Scientist: The target is a DUF5655 domain-containing protein: MSNWREKLRSMVEESSQSRSEQLAAQERVEKRREEIRQFIQDPVLPAFEDIKEELEKYGRVVEITPGKYKARLVVYLNDAEEFSYVIRGDAAHHMSFAWPVIRPGEEDNEVARAEIQRPGGLKRAFRLEEFTREGIIEDFLAGYKNWVQ

The starting minibinder is: MTLLELYELLDRLRRRVMREGHAIEVANFNASDDAGEFDNSPERQASDAEANALYRTALPIRRLARRVRRLAQ

Backbone model:
């Protein structure tokens, strides 16, 4: 009777399965990182450049600080900070603050998200597809209008 | 003190509060791990909430400054 050989095989097979699951989870995270990286490059940074071009016609100075997974836009008037607008991506899954909630057939930890933070606004996580270039500009203007008016 | 001088005082206070909120936000932005992971630690959440509270404090100061400016016109 070779029970110990069967026990060893079972332990090794369980270890291999656990390691395989960890690798698959890491691949999902890396896919989400790439989605966020591309989202920052298009449409976030082009939207920020459109905003900068327009605001500079009206005596503002606009500073854009790009990153791989985040971007920040700051508006200056008369050498003082007037407004800021930050988009940060989140490729790791967390306990969610998402609004809106998961669509049917999707898992919360499988969806890449970005978070927008601006003065006077509630911090909220967004799915990447919620924002086109024009959608980012409209969200910026809504926050900016409420803040400067 | 004139109404214009009062407006200028309120606007300087608003700018100071804004600068403090911006400084926290910049520190939080710069401290973010550039690995595409949002830091959800209680410390970072508290820091973000502090920046938001400063921004929200600036709102009534701005509203008062605008009222004073209107009266000065």
């Amino acid at each position: 009777m070779s029970n110990w050989r069967e026990k060893l095989r079972s332990m090794v097979e369980e270890s291999s399965q656990s390691r395989s699951e960890q690798l698959a989870a890491q691949e999902r995270v890396e896919k989400r990182r790439e989605e966020i990286r591309q989202f920052i490059q298009d449409p976030v940074l082009p939207a920020f450049e459109d905003i900068k071009e327009e605001l500079e016609k009206y005596g503002r100075v606009v500073e854009i600080t790009p990153g791989k997974y985040k971007a920040r836009l700051v508006v200056y008037l008369n050498d003082a900070e007037e407004f800021s607008y930050v988009i940060r991506g989140d490729a790791a899954h967390h306990m969610s603050f998402a609004w809106p909630v998961i669509r049917p057939g999707e898992e919360d930890n499988e969806v890449a998200r970005a978070e927008i933070q601006r003065p006077g606004g509630l911090k909220r996580a967004f799915r990447l597809e919620e924002f086109t270039r024009e959608g980012i500009i409209e969200d910026f203007l809504a926050g900016y209008k409420n803040w400067v008016q | 003190m004139t109404l214009l001088e009062l407006y200028e005082l309120l606007d300087r206070l608003r700018r100071r509060v804004m600068r403090e909120g911006h400084a926290i936000e910049v520190a939080n932005f710069n401290a973010s791990d550039d690995a595409g992971e949002f830091d959800n630690s209680p410390e970072r959440q508290a820091s973000d909430a502090e920046a938001n509270a400063l921004y929200r404090t600036a709102l009534p100061i701005r509203r008062l400054a605008r009222r004073v400016r209107r009266l000065a016109q």

All structures and binding outcomes here are computed predictions, not measurements.

Is the predicted effect of the binder mutation N52G on affinity positive, negative, or null?

Colleague: Negative. Asn52, in the binder's second helix, only grazes target Gln117 and Gly121, yet with glycine there is no reliable pose. Those contacts explain little; glycine may destabilize the helix.

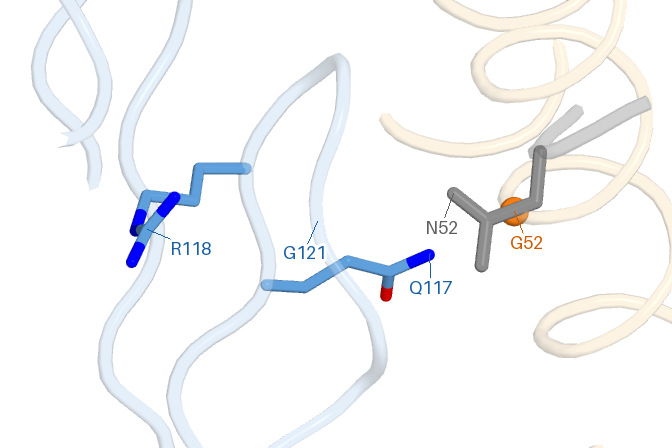
N52G near target Gln117, Arg118 and Gly121, with the old side chain gray, the new orange and target residues blue. Only one of the repeated predictions is pictured each time, with dashes for its possible hydrogen bonds; the text follows the consensus of the predictions, so the two can differ.

Scientist: Is E25K+G36L good or bad news for predicted binding?

Colleague: Bad news. In the parent sequence, first-helix Glu25 hydrogen-bonds to target Ser84 and rests against Val86, while the binder's loop Gly36 makes a backbone-to-backbone hydrogen bond with target Ala91. The mutant cannot be placed confidently. Either the charge reversal or the loss of glycine's flexibility could be responsible.

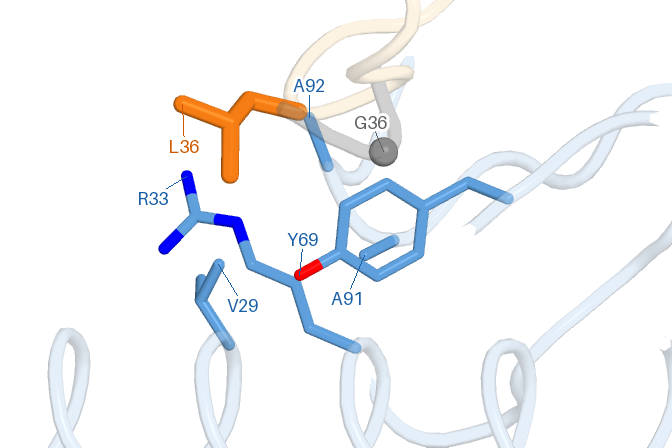
G36L, overlaid on the earlier pose, near target Arg33, Tyr69 and Ala91.

Scientist: In modelled binding, is M18D+R62K an improvement or a regression?

Colleague: A regression. Binder Met18 and Arg62, on opposite helices, both lie against target Trp147, and the arginine hydrogen-bonds to the backbone of the target's C-terminal end. No dependable pose remains. Aspartate probably suits an aromatic neighbour poorly, and lysine cannot reproduce arginine's spread of hydrogen bonds.

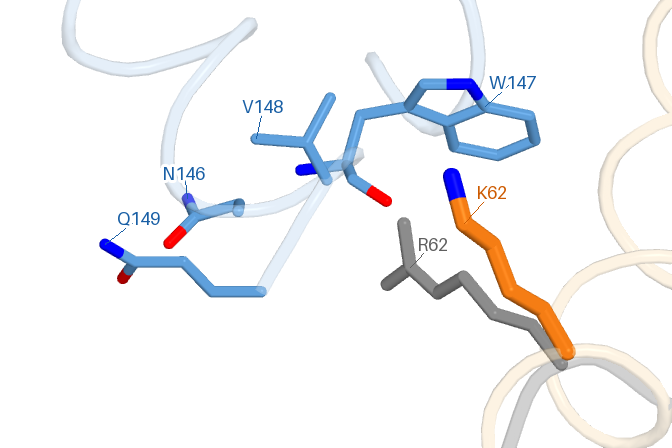
R62K, overlaid on the earlier pose, near target Asn146, Trp147, Val148 and Gln149.

Scientist: What's the verdict on N40Y?

Colleague: Favourable: predicted binding improves greatly. The binder's loop Asn40 only brushes target His94 and Met95, whereas tyrosine packs against His94 and hydrogen-bonds to target Asp90. The larger side chain plausibly fills a gap, though contacts also shift around the target's C-terminus. N40Y joins the parent sequence.

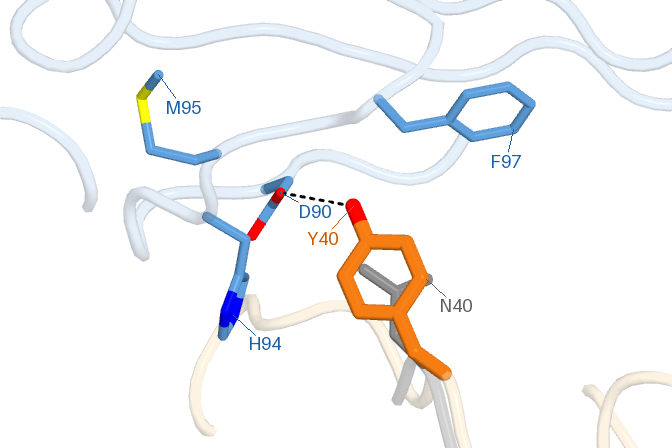
N40Y beside target Asp90, His94, Met95 and Phe97.

Scientist: Is the expected effect of G36W+F38L positive, negative, or null?

Colleague: Strongly negative. In the binder's loop, Gly36 pairs with the backbone of target Ala91, and binder Phe38 sits against target Arg88, Gly89, Asp90 and Glu115. The mutant has no convincing placement. Tryptophan may distort the loop, and leucine may cover that surface less well than a flat ring.

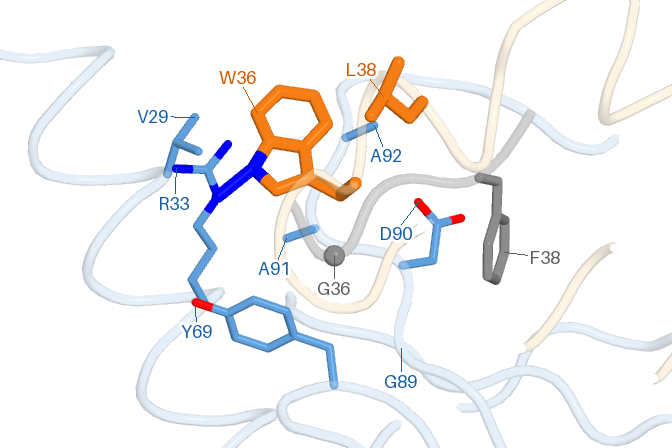
G36W+F38L near target Arg33, Gly89, Asp90 and Ala91.

Scientist: Is R14M+G21K good or bad news?

Colleague: Good news for predicted binding. In the first helix, Arg14 hardly reaches target Glu81 and Gln149, while methionine packs against target Trp147. Binder Gly21 has no stable contact, while lysine forms a salt bridge with target Glu81 and a hydrogen bond with Ser84. Both pairings make chemical sense, but their contributions cannot be separated. Binder Tyr40 loses its hydrogen bond in this model. Both mutations are carried forward.

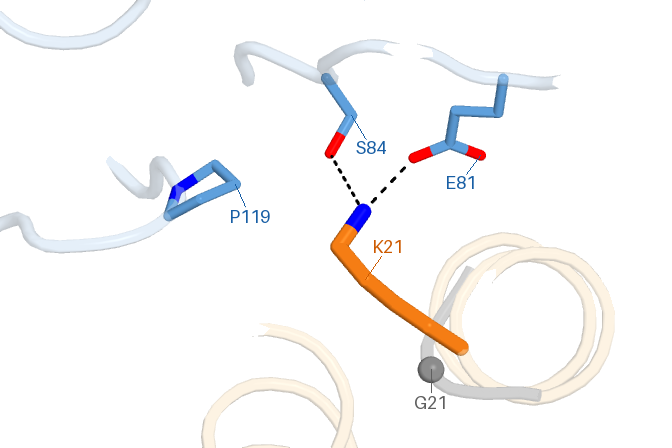
G21K beside target Glu81, Ser84 and Pro119.

Scientist: Is R66L an improvement or a regression over the parent sequence?

Colleague: Neither; it is predicted to perform on par. Second-helix Arg66 hydrogen-bonds to the backbone of target Val148, and leucine makes no lasting contact, so that bond seems dispensable. The parent sequence keeps arginine.

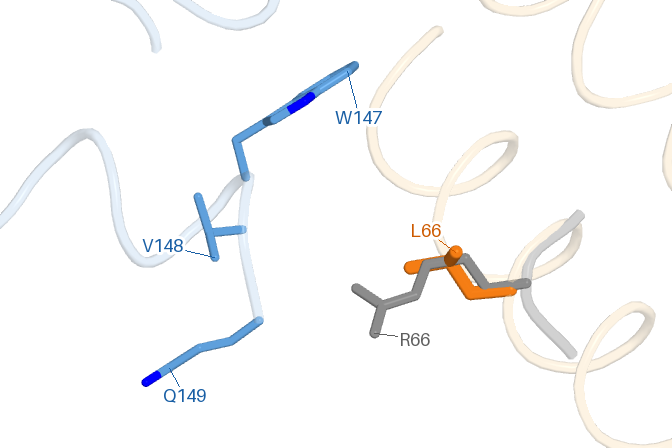
R66L near target Trp147, Val148 and Gln149.

Scientist: What's the verdict on E25M+A35N+E37G?

Colleague: Unfavourable, with much weaker predicted binding. Binder Glu25 has a salt bridge to target Arg72 and a hydrogen bond to Ser84; methionine merely lies against them. In the loop, E37G removes a salt bridge to target Arg33 and packing against Ala92, while A35N preserves a backbone bond to Arg33. The lost glutamate contacts together are a plausible cause.

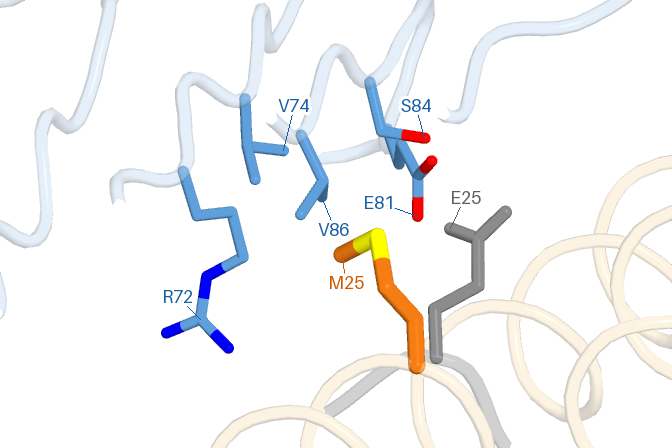
E25M among target Arg72, Glu81, Ser84 and Val86.

Scientist: Is the computed effect of F29N+D33I+R62F on affinity positive, negative, or null?

Colleague: Negative, by a wide margin. First-helix Phe29 nestles among target Thr65, Lys70, Ala71, Arg72 and Val86. Binder Asp33 skims target Lys70, and binder Arg62 both packs against and hydrogen-bonds to target Trp147. With all three replaced, no trustworthy pose emerges, and no single mutation can be blamed.

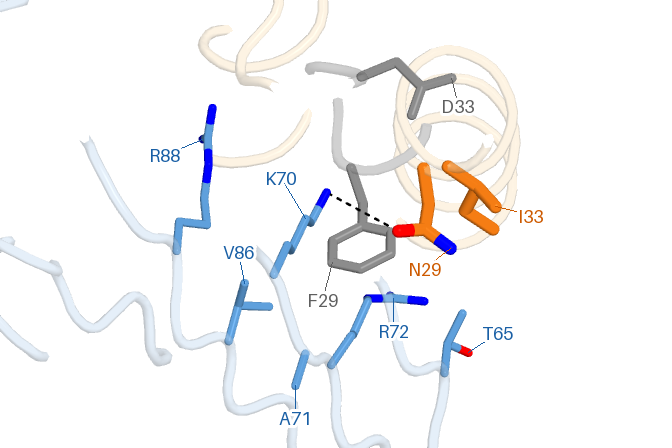
F29N+D33I near target Thr65, Lys70, Arg72 and Val86.

Scientist: Is F29M+R62Y good or bad news?

Colleague: Very bad news for expected binding. The pose is again uncertain. Methionine is hydrophobic but lacks the ring that binder Phe29 lays between target Lys70 and Val86, and tyrosine may not reproduce arginine's bond to the backbone of target Trp147. Either loss could matter.

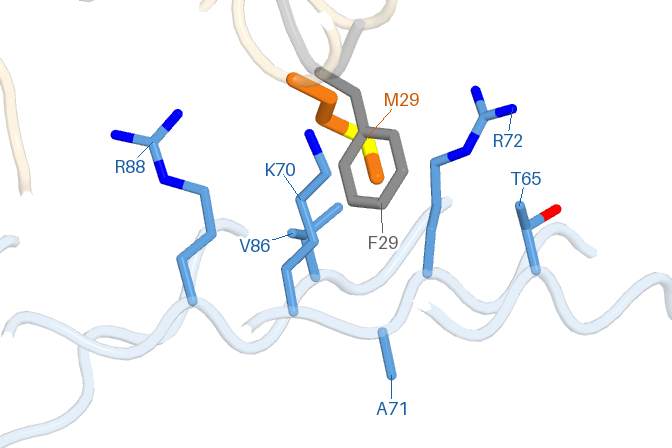
F29M near target Thr65, Lys70, Arg72 and Val86.

Scientist: Is K21Q an improvement or a regression?

Colleague: A large predicted regression. Binder Lys21's salt bridge to target Glu81 and hydrogen bond to Ser84 disappear, leaving glutamine just grazing target Pro119. Binder Met18 and Ala58 also lose packing. As a lone mutation, this suggests that a positive charge facing the target's glutamate is valuable.

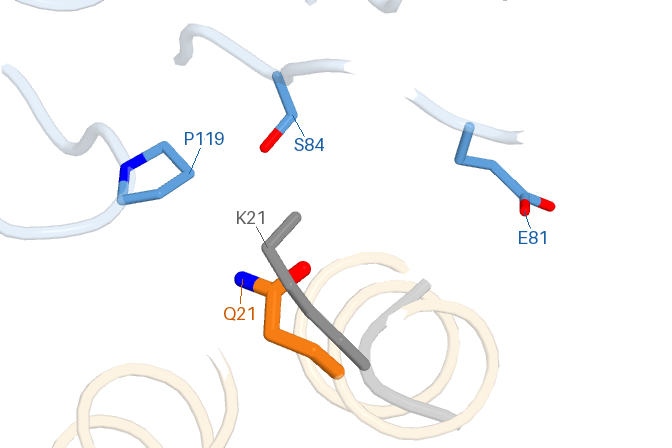
K21Q beside target Glu81, Ser84 and Pro119.

Scientist: What's the verdict on R15K+K21R+F38Y?

Colleague: Unfavourable, with weaker modelled binding. R15K, in the first helix, loses a hydrogen bond to the backbone of target Asn78. K21R keeps the bonds to target Glu81 and Ser84. F38Y gains a hydrogen bond to target Gln117 but gives up packing against Gly89 and Ala114. Binder Glu25 also loses its salt bridge to target Arg72, so several small losses may outweigh the gains.

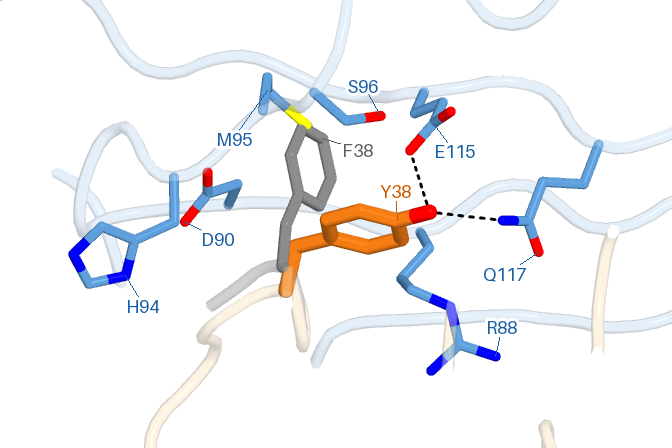
F38Y among target Arg88, Asp90, Glu115 and Gln117.

Scientist: Is the predicted effect of F29V positive, negative, or null?

Colleague: Sharply negative. Valine keeps the backbone hydrogen bond and packing with target Lys70, but no longer reaches Thr65, Ala71, Arg72 or Val86. This design isolates binder position 29, and implies that a short hydrophobic side chain cannot span the patch.

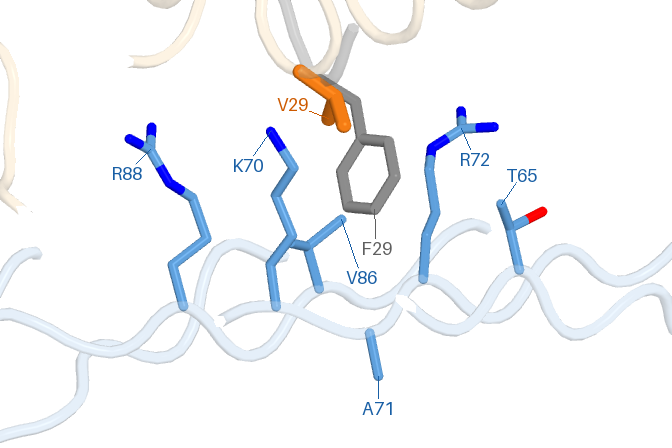
F29V near target Thr65, Lys70, Ala71, Arg72 and Val86.

Scientist: Is Y55N good or bad news?

Colleague: Very bad news for predicted affinity. Second-helix Tyr55 lies against target Pro119 and Trp147; asparagine retains only the proline. Binder Met14 also loses touch with the tryptophan, so the tyrosine ring probably supports a hydrophobic cluster around it.

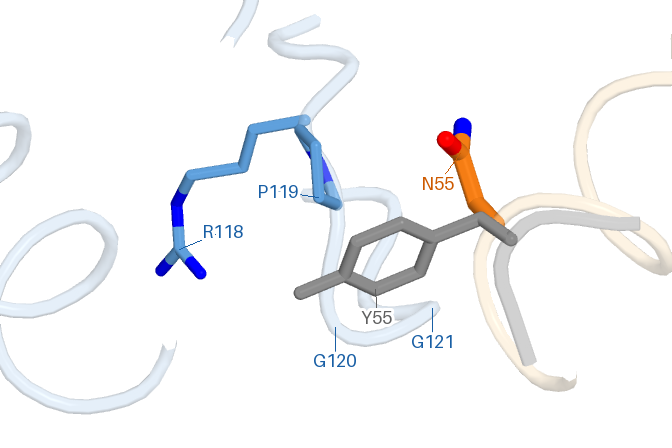
Y55N, with the old binder overlaid on the new pose, near target Arg118, Pro119 and Gly120.

Scientist: Is D34E+D48E+R56N an improvement or a regression?

Colleague: An improvement in computed binding. In the second helix, D48E keeps a salt bridge to target Lys123 and adds a hydrogen bond to Gln117, presumably through glutamate's longer reach. Binder loop position 34 only brushes the target before and after, and position 56 has no steady contact. D48E is the likeliest contributor, though it is not isolated. All three enter the parent sequence.

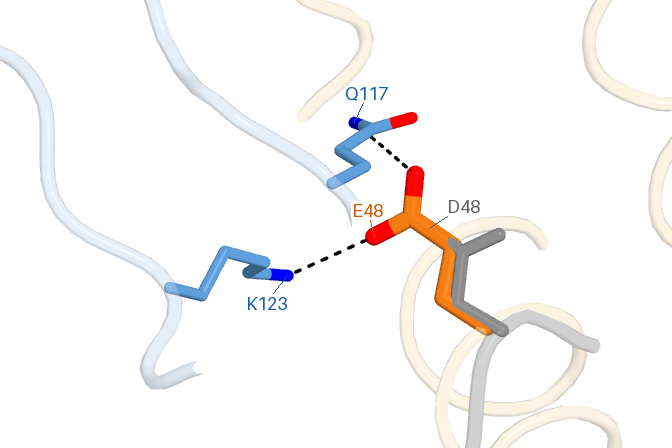
D48E beside target Gln117 and Lys123.

Scientist: What's the verdict on F29Y+Y40E+Q45L?

Colleague: Neutral; predicted binding is about the same. F29Y preserves the ring's packing and adds a hydrogen bond to the backbone of target Thr65. Y40E loses the bond to target Asp90, present again in the parent sequence, and Q45L brings only a faint contact with target Lys123. Gains and losses may cancel. None is kept.

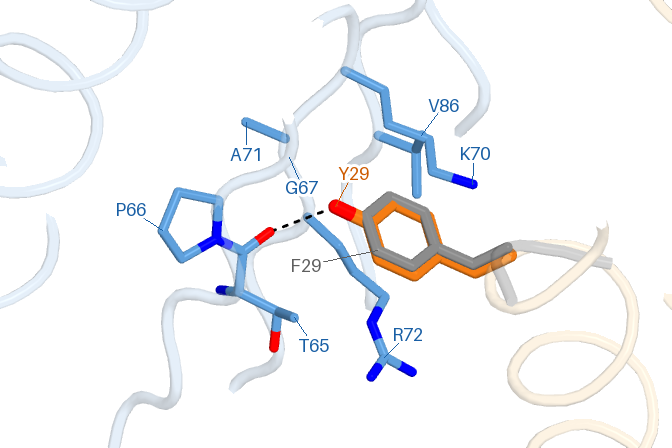
F29Y among target Thr65, Lys70, Arg72 and Val86.

Scientist: Is the expected effect of N28Q+F29W+E37T positive, negative, or null?

Colleague: Essentially null. Tryptophan covers the same target patch as binder Phe29, consistent with a preference for aromatic rings. N28Q gains a hydrogen bond to target Gln117 as binder Glu48 loses its own. E37T still touches target Ala92 but drops the salt bridge to Arg33, which appears either dispensable or compensated. The parent sequence stays.

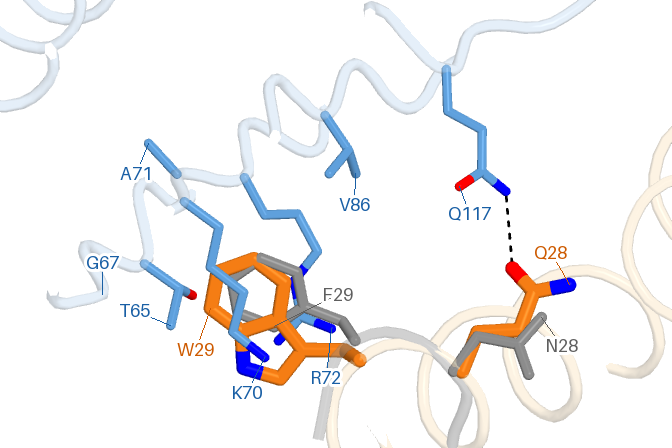
F29W+N28Q near target Thr65, Lys70, Arg72, Val86 and Gln117.

Scientist: Is E34I+R44I good or bad news?

Colleague: Bad news for modelled binding. Binder Glu34 skims target Tyr69, and second-helix Arg44 sits near the like-charged target Arg88. Neither isoleucine makes a stable contact. Removing that repulsion might be expected to help, so the contacts don't explain this result.

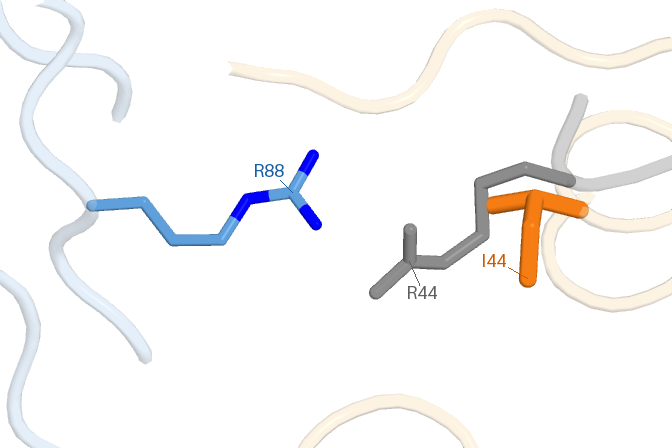
R44I near target Arg88.

Scientist: Is A35Q an improvement or a regression?

Colleague: Neither; predicted binding is comparable. Binder Ala35 hydrogen-bonds to target Arg33 through its backbone. Glutamine keeps that bond and adds packing against the arginine, while binder Asp33 loses contact with target Lys70. The side chain seems to matter little here, and the mutation is not kept.

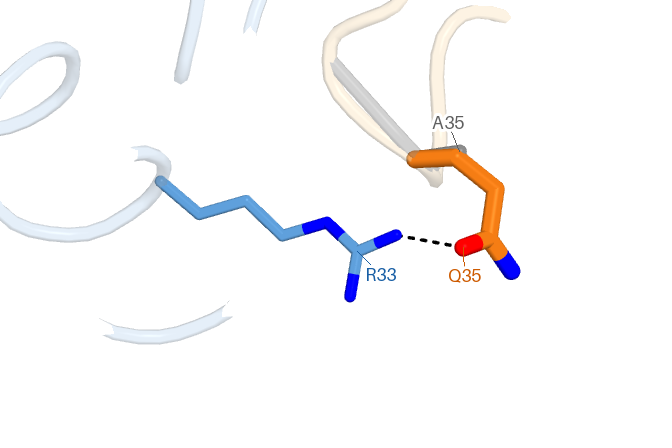
A35Q beside target Arg33.

Scientist: Which design is best overall?

Colleague: The one carrying R14M+G21K+D34E+N40Y+D48E+R56N. Its interface is confidently modelled, and it is predicted to bind far better than the start: MTLLELYELLDRLMRRVMREKHAIEVANFNASDEAGEFDYSPERQASEAEANALYNTALPIRRLARRVRRLAQ

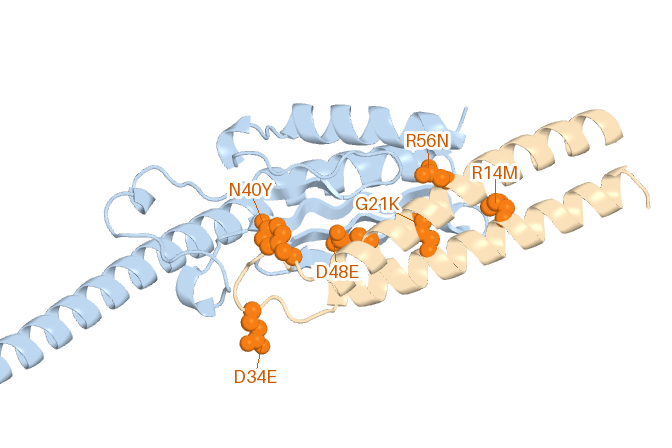
The final complex, with the target pale blue, the binder pale orange and side chains that differ from the start as orange spheres.

Scientist: What does this target want from a binder?

Colleague: The predictions favour an aromatic ring at binder position 29, spanning target Thr65, Lys70, Ala71, Arg72 and Val86. Phenylalanine serves, and tyrosine and tryptophan appear tolerated alongside other mutations. They also favour surrounding target Trp147 with binder Met14, Met18, Tyr55, Ala58 and Leu59, with binder Arg62 bonding to its backbone.

Among polar contacts, they favour lysine at binder position 21 facing target Glu81, and probably glutamates at 25, for target Ser84, and at 48, for target Gln117 and Lys123. In the binder's loop, tyrosine at 40 does far better than asparagine, while Gly36 and Phe38 look worth keeping, although that evidence comes from combined mutations.

The clearest things to avoid, by these predictions, are shrinking the rings at binder positions 29 and 55 and neutralizing Lys21. Glycine at 52 is also disfavoured, a reminder that a residue with little target contact is not necessarily free to change.